# Side-chain preferences at an antibody interface with a Halomonas helix-turn-helix protein

The target is a helix-turn-helix domain-containing protein from Halomonas, and the sequence used here may represent a single domain of it. The binding site lies in the N-terminal half of that sequence, across several helices and their adjoining loops.

Target sequence: MLNGSSVSDFVVKRQKELGLANADLANALGYSNHNVITMIRSGKTRLPLDKVRPMARVLDVDLAWLFRAVMSEYVPDTLAAIEQSLGAFTSQNERNLLEVWRHATDSSDPEITDELRKGFMSIMRLKEELAKP

The binder is an antibody Fv, made of a heavy and a light variable domain.

Starting design: VH: DVQLQESGPSLVKPSQTLSLTCSVTGDSVTRVAWSWIRKFPGNRLEYMGYVSYSGSTYYNPSLKSRISITRDTSKNQYYLDLNSVTTEDTATYYCANQGADYWGQGTLVTVSA VL: DIVLTQSPATLSVTPGNSVSLSCRASQSVGFLLHWYQQKSHESPRLLIKYASDRASGIPSRFRGRGRGTRFRLSINSVETEDFGMYFCQQYLYDSPTFGGGTKLEIK

Computed backbone of the complex, before any changes:
Amino acid sequence: MLNGSSVSDFVVKRQKELGLANADLANALGYSNHNVITMIRSGKTRLPLDKVRPMARVLDVDLAWLFRAVMSEYVPDTLAAIEQSLGAFTSQNERNLLEVWRHATDSSDPEITDELRKGFMSIMRLKEELAKP
Amino acid sequence: DVQLQESGPSLVKPSQTLSLTCSVTGDSVTRVAWSWIRKFPGNRLEYMGYVSYSGSTYYNPSLKSRISITRDTSKNQYYLDLNSVTTEDTATYYCANQGADYWGQGTLVTVSA
Amino acid sequence: DIVLTQSPATLSVTPGNSVSLSCRASQSVGFLLHWYQQKSHESPRLLIKYASDRASGIPSRFRGRGRGTRFRLSINSVETEDFGMYFCQQYLYDSPTFGGGTKLEIK
């Protein structure tokens, strides 16, 4: 550990995976001083919430995922209250799927029966089988 | 696969500029950050600097006044220029990605009168 | 500046025995410490990333541990192909520094 920060661990590992330098993160976040990036990477300084969007973009990760990860670490009680009142954070692809579902059901919010659940699972198994070589 | 190949002179006279080229295949020189690292006689490694994804540079403070790293996107190459060399600059020079996961083969440069 | 001190400078071992190499940082680098191997006439090869994660293709006899300022690389049952130089590197700052190296040689 370093500083017990899963956000910093993610930033460090994803940055290396993508081949980005500290200068690239600094530029994306609008910092002239690379030391801010070093402090975020070490966990000594938190990633500011207003920098989550540009960080998600430069690290090429889903914004909702990173925002949830940051809130889970920094403000877990606030995250819990939000999710209890508004539902779980969803990715862009999940939102796209929900639009298809809402259109197909005319937004009727039908119950998910066991039969329908099995149907969904069957579609996903077929998709997995077709992706195999 | 990413491949890195150093090229340049193997012998440079003191006070001259050492100039090396790294040719990159299998990746774009503008997609990621690229670096130069050298190994001295006696096996000591020194990180020299990098050119970032966005084109920014970083140089080791010990070399700051003498080093320049540049890139040419049309040739998919990046370069090292080290000015005013001395015999202390005799080393094997490697190009590598910034994270040093991939290294070139290395090129020995001897600085000698 | 972060100084990495590797010990011992030279380690003589009979193949089949196990060894442990040390790297100490002058200030904490968290888990941002990598290990490299360099055999004669070869380029350095990444062995261990993030203190303990083996790089792709690295045999399980190589194990890293540590966090903060004290790190170790263990090689269980050294093979003849393992002889060469071993370097630690910190990856926290813009100018990653390397340790002075440990030479692993046949006894």

Nothing here comes from experiment: structures and outcomes alike are computed. Residues are numbered sequentially along each chain, not by an antibody convention. Each trial makes one or two swaps in the template, meaning the best design so far, and is compared with it.

## Heavy CDR-H2 and the light-chain loops

Trial 1 makes the swap heavy S54P in CDR-H2, and by the model the variant is far less likely to bind. In the template, heavy Ser54 hydrogen-bonds to target Asp24 through both backbone and side chain, and also bonds to target Asn27. Proline has neither a hydroxyl nor a backbone NH, and it restricts the shape of a loop. Any of these could account for the loss, although the variant cannot be placed on the target reliably enough to tell.

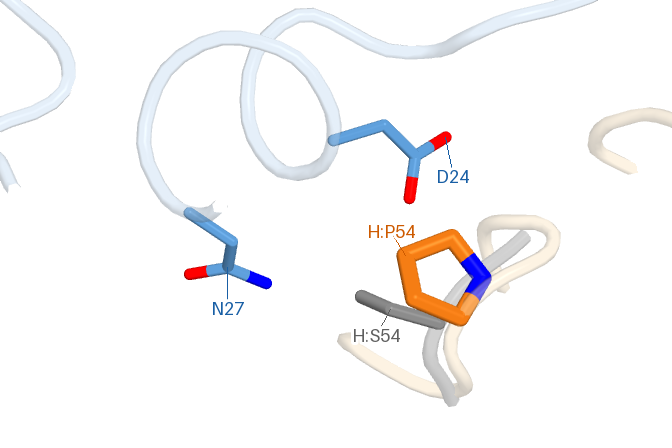
Heavy S54P laid onto the template's pose beside target Asp24 and Asn27, with the old side chain gray, the new one orange and target residues blue. Here and below, any dashes link polar atoms that lie close in one sampled model; some don't hold up in repeat predictions, and the text doesn't count them.

Trial 2 combines heavy Y50N/light Y50N, which makes predicted binding much less likely. Heavy Tyr50, in CDR-H2, rests against target Ala21 and Ala23, while light Tyr50, in CDR-L2, lies along target Val12, Lys13 and Lys16. Asparagine is probably too short and polar to cover these small nonpolar groups and lysine stems as a ring does. The variant has no dependable pose, and the effects of the two swaps cannot be separated.

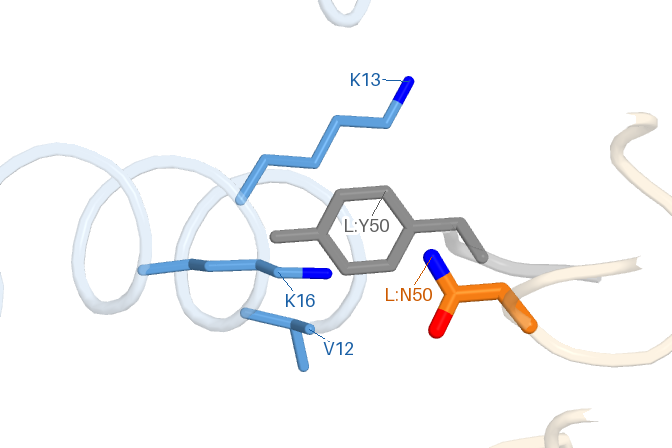
Light Y50N with target Val12, Lys13 and Lys16.

In trial 3, light D94Y in CDR-L3 gives a design that the model finds less likely to bind. Light Asp94 forms a hydrogen bond with target His34. A compact carboxylate is a natural partner for histidine, whereas tyrosine carries its polar group much farther out on a bulky ring. A poor fit is plausible, but the variant's position is too uncertain to confirm it.

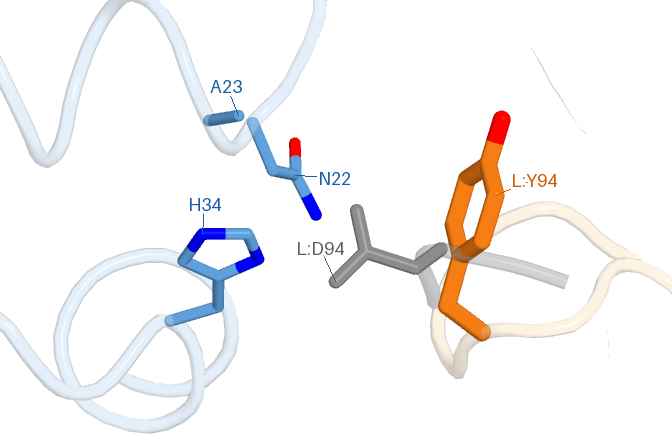
Light D94Y overlaid on the template's pose, with target Asn22, Ala23 and His34.

Trial 4 tests light Y50R, and the modelled likelihood of binding falls sharply. The swap replaces the ring that covers target Val12, Lys13 and Lys16 with a flexible, positively charged side chain. No trustworthy complex emerges, so lost packing and repulsion from the lysines are inferences. The starting design remains the template.

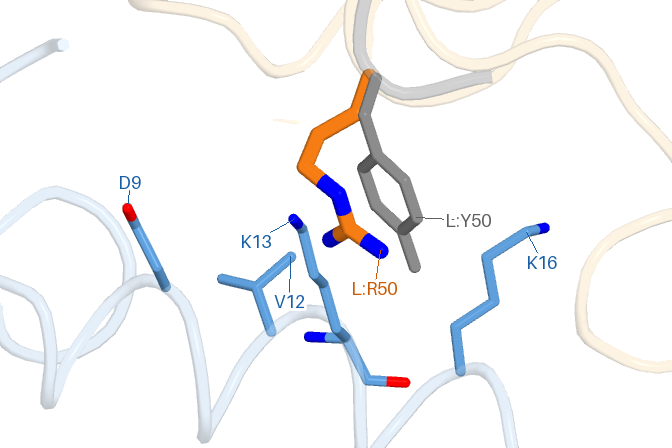
Light Y50R laid onto the template's pose, with target Asp9, Val12, Lys13 and Lys16.

## The heavy-chain loops around target Asp24

Trial 5 introduces heavy Y53R in CDR-H2, and the result is far more likely to bind, by the model. Heavy Tyr53 presses against target Leu20 and Asp24, and its backbone hydrogen-bonds to that aspartate. Arginine keeps the leucine contact and the backbone bond but no longer presses against the aspartate. A flexible, positive side chain may suit this acidic neighbourhood better than an aromatic ring, although no salt bridge is seen. Heavy Y53R is carried forward.

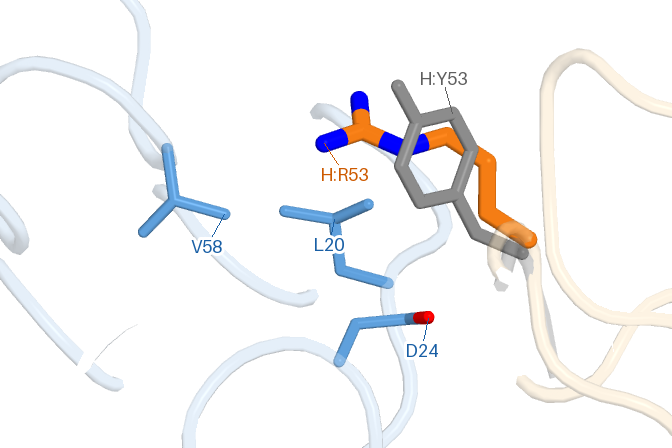
Heavy Y53R with target Leu20, Asp24 and Val58.

With heavy R53W, trial 6 yields a design predicted to be much less likely to bind. Tryptophan still meets target Leu20, but it brings a ring back against target Asp24, and a side-chain hydrogen bond to that residue replaces the backbone one. Both aromatic residues tried here fare worse than arginine, which suggests that charge or flexibility matters more than contact area.

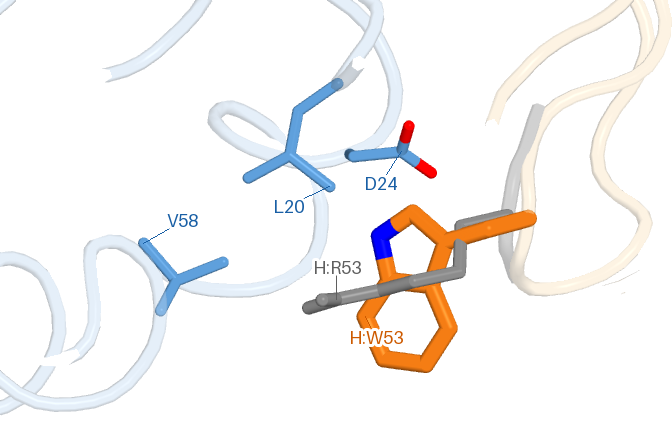
Heavy R53W with target Leu20, Asp24 and Val58.

Trial 7 pairs heavy R31T/S52Y, and binding becomes far less likely in the model. Heavy Arg31, in CDR-H1, only grazes target Leu18, whereas heavy Ser52, in CDR-H2, hydrogen-bonds to target Asp24. A tyrosine might not fit where the small serine approaches the aspartate. However, the variant has no reliable placement and neither swap is tested alone, so the loss cannot be assigned to one of them.

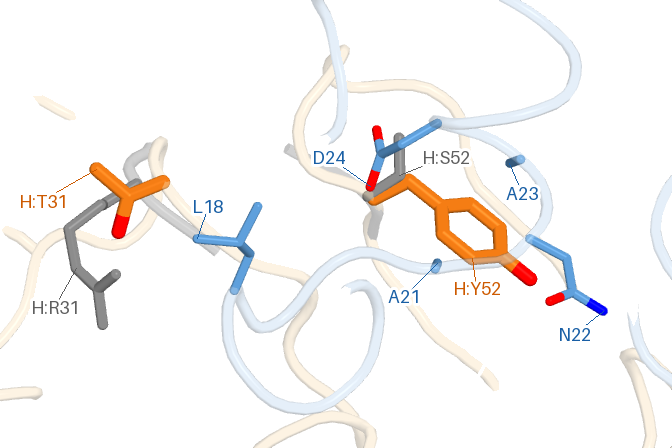
Heavy R31T/S52Y overlaid on the template's pose, with target Leu18, Ala21, Asn22, Ala23 and Asp24.

## Heavy CDR-H3 and its surroundings

Trial 8 makes heavy G99A/light D53A, and the model rates the design more likely to bind. In CDR-H3, heavy Gly99 offers target Lys16 a backbone hydrogen bond, while alanine makes a packing contact with it instead. In CDR-L2, light Asp53 brushes target Lys13, and its replacement has no lasting contact with the target. The added methyl group on the heavy chain may improve the fit or stiffen the loop, but the gain belongs to the pair. Both swaps enter the template.

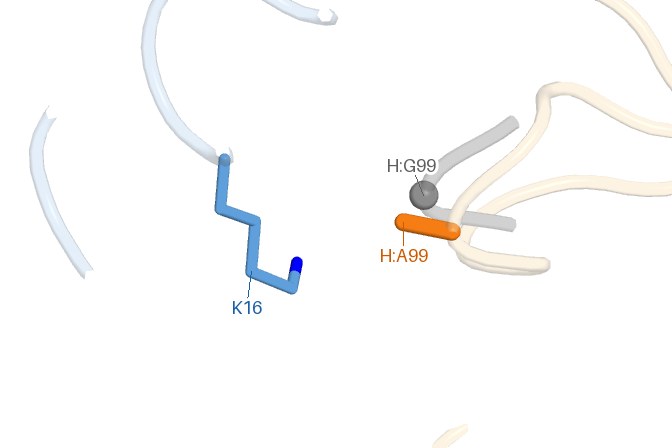
Heavy G99A with target Lys16.

In trial 9, heavy Q98Y in CDR-H3 raises the predicted likelihood of binding. Glutamine and tyrosine both sit against target Ala21, and the ring may give that methyl group a broader, more rigid surface. Elsewhere, heavy Tyr50 loses a hydrogen bond to the backbone of target Ala23, and light Asp94 loses its packing against target His34. The contacts alone therefore do not explain the gain. Heavy Q98Y is kept.

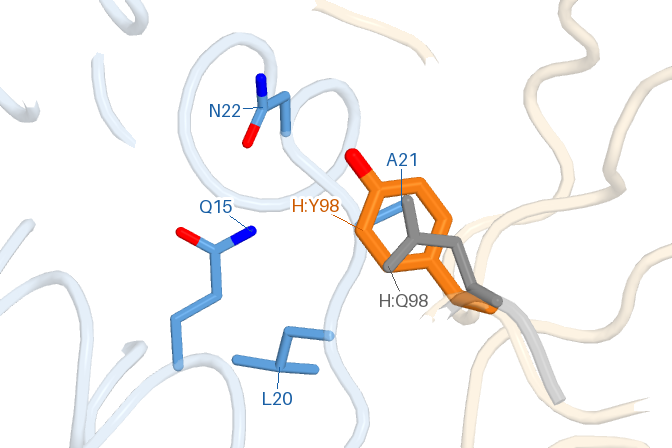
Heavy Q98Y with target Gln15, Leu20, Ala21 and Asn22.

## Light CDR-L3 and the loops around it

Trial 10 tests heavy Y50R in CDR-H2, leaving the design far less likely to bind according to the model. Heavy Tyr50 covers target Ala21 and Ala23, whose methyl groups offer no partner for a charge. Arginine probably suits this patch poorly, though the predicted complex is too uncertain to show its contacts.

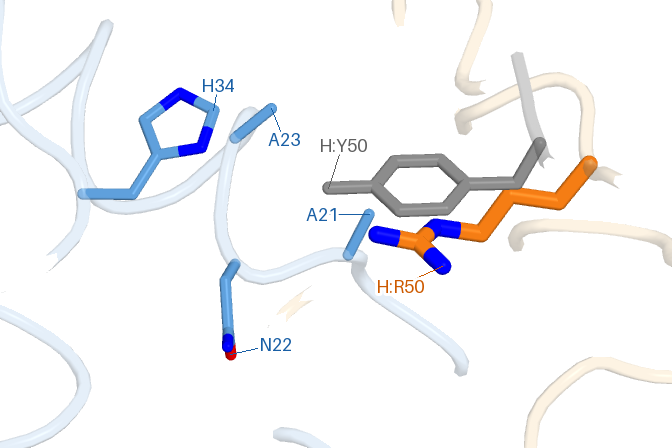
Heavy Y50R with target Ala21, Asn22, Ala23 and His34.

Trial 11 places light P96E in CDR-L3, and computed binding becomes much less likely. Neither proline nor glutamate stays in contact with the target, so the effect appears indirect. The salt bridge from heavy Asp101 to target Lys16 disappears, as does the contact of light Tyr91 with target Val12. New contacts do not compensate: heavy Tyr50 bonds to the backbone of target Ala23, heavy Tyr98 reaches target Leu20, and the backbone of heavy Ala99 bonds to target Lys16. Proline may hold the loop in a shape that supports its neighbours, or a charge may be poorly tolerated near the junction of the two chains.

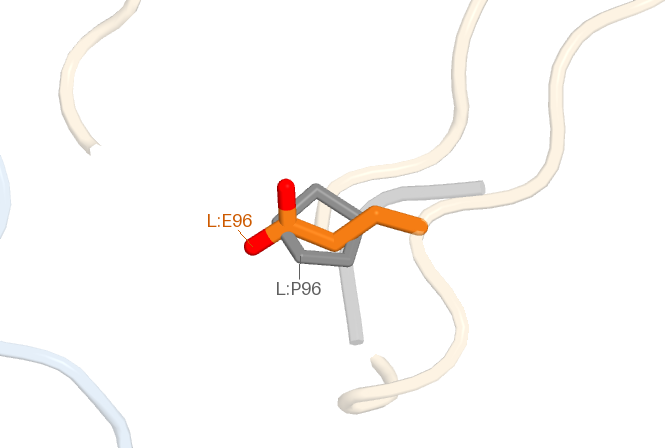
Light P96E, with no target residue close enough to be drawn.

Trial 12 makes heavy D101S/light P96E, and this variant is also far less likely to bind, by the model. Serine in CDR-H3 cannot reproduce the salt bridge to target Lys16 and makes no steady contact of its own. Light Tyr91 again leaves target Val12, and light Asp94 leaves target Asn22. Heavy Tyr98 and Ala99 gain the same contacts as in trial 11, and light Tyr91 settles against target Arg41. Because light P96E is very damaging alone, this trial does not establish the cost of heavy D101S.

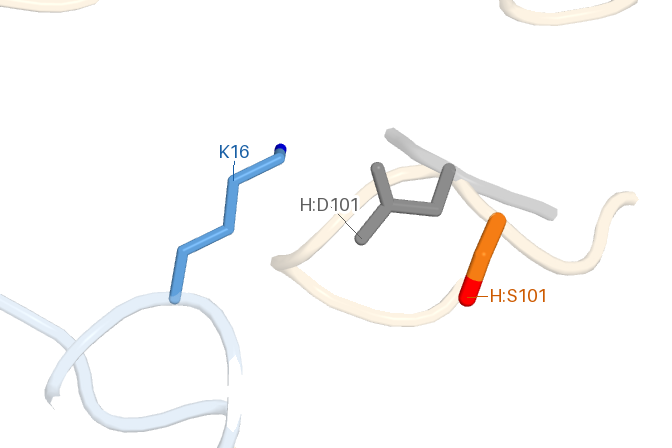
Heavy D101S with target Lys16.

In trial 13, light L92I in CDR-L3 lowers the modelled likelihood of binding. Light Leu92 spans target Thr38, Arg41 and Ser42 along a helix, and isoleucine keeps the threonine and serine but misses the arginine. Nearby, the packing of light Asp94 shifts from target Asn22 to target His34. Leucine and isoleucine are the same size, so the difference probably lies in shape, with leucine branching farther from the backbone.

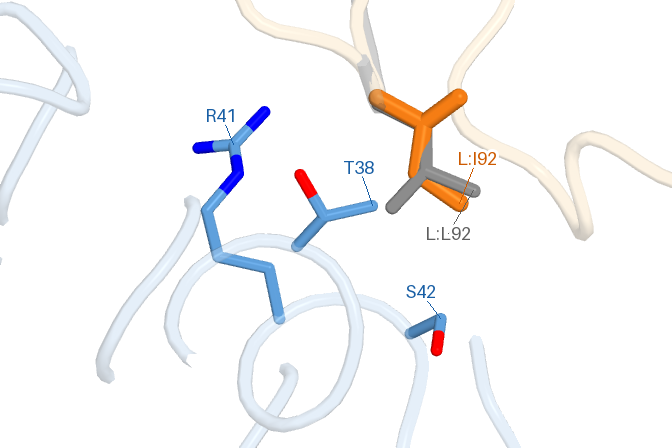
Light L92I with target Thr38, Arg41 and Ser42.

Trial 14 combines heavy R53Y/light L32A, and the model judges binding far less likely. The restored tyrosine again presses against target Asp24. In CDR-L1, alanine scarcely reaches target Val12, which light Leu32 contacts closely. Light Tyr50 also loses that valine, and target Lys16 loses both its salt bridge with heavy Asp101 and its packing with heavy Ala99. Heavy Tyr98 engages the lysine instead, and heavy Tyr50 bonds to the backbone of target Ala23. Trial 5 suggests that removing the arginine contributes to the loss, while the share due to light L32A is unknown.

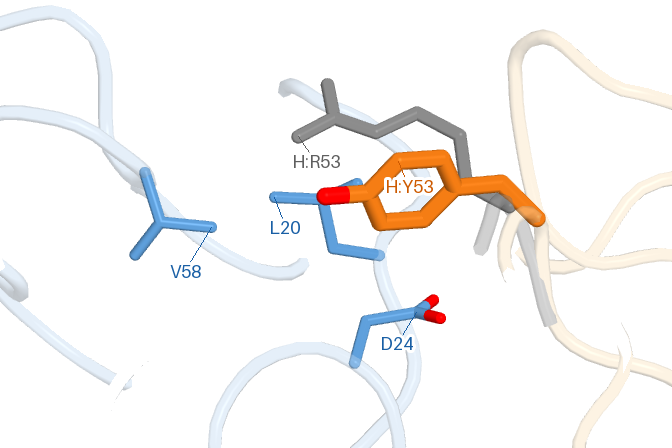
Heavy R53Y with target Leu20, Asp24 and Val58.

With heavy Y50L/light Y93N, trial 15 produces a variant predicted to be much less likely to bind. Heavy Leu50 retains target Ala21 but no longer covers target Ala23. Light Tyr93, in CDR-L3, leans on target Thr38, whereas asparagine only skims that residue and target Asn22. Its neighbours light Tyr91, Leu92 and Asp94 lose their packing with target Val12, Arg41 and Asn22, respectively, and new contacts made by heavy Tyr98, heavy Ala99 and light Asp94 do not make up the difference. Shrinking both rings appears to loosen the interface, though either swap could dominate.

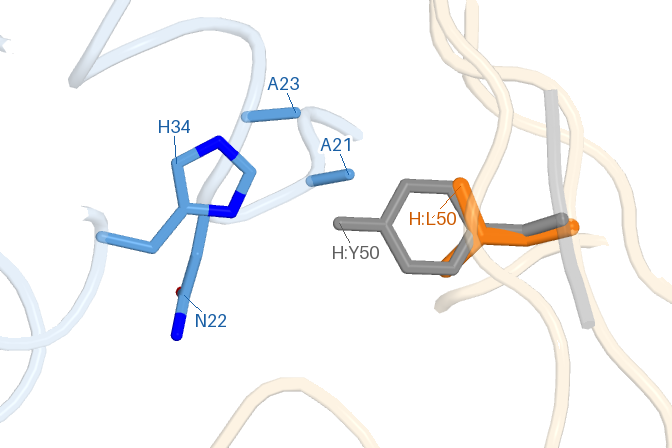
Heavy Y50L with target Ala21, Asn22, Ala23 and His34.

## The interface as a whole

The best design is the template from trial 9, carrying heavy Y53R/Q98Y/G99A and light D53A. By the model, it is far more likely to bind than the starting design, and its interface is predicted with confidence.

Final design: VH: DVQLQESGPSLVKPSQTLSLTCSVTGDSVTRVAWSWIRKFPGNRLEYMGYVSRSGSTYYNPSLKSRISITRDTSKNQYYLDLNSVTTEDTATYYCANYAADYWGQGTLVTVSA VL: DIVLTQSPATLSVTPGNSVSLSCRASQSVGFLLHWYQQKSHESPRLLIKYASARASGIPSRFRGRGRGTRFRLSINSVETEDFGMYFCQQYLYDSPTFGGGTKLEIK

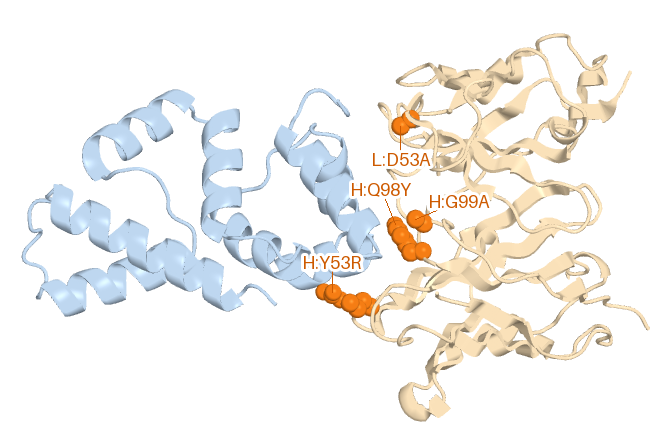
The final complex, with the target pale blue, the binder pale orange and the side chains that differ from the start shown as orange spheres.

Around target Leu20 and Asp24, the predictions favor arginine over an aromatic residue at heavy position 53, flanked by small hydrogen-bonding serines at heavy 52 and 54. Next to these, heavy Ala33 pairs backbone to backbone with target Gly19. Tyrosine is the preferred residue among those tried at heavy 50 and 98, over the small nonpolar patch around target Ala21. Target Lys16 is met by the negative charge of heavy Asp101 and by heavy Ala99, whose benefit is seen only together with light Ala53.

On the light chain, the favored design surrounds target Val12 with the hydrophobic and aromatic side chains of light Leu32, Tyr50 and Tyr91. It sets light Leu92 and Tyr93 against the helix bearing target Thr38, offers light Asp94 to target His34, and keeps light Pro96 despite its lack of a steady contact. The predictions argue against proline at heavy 54, arginine at position 50 of either chain, isoleucine at light 92, tyrosine at light 94 and glutamate at light 96. On the weaker evidence of paired swaps, they also discourage enlarging heavy Ser52 or shortening the tyrosines and leucine that cover the target's nonpolar surfaces.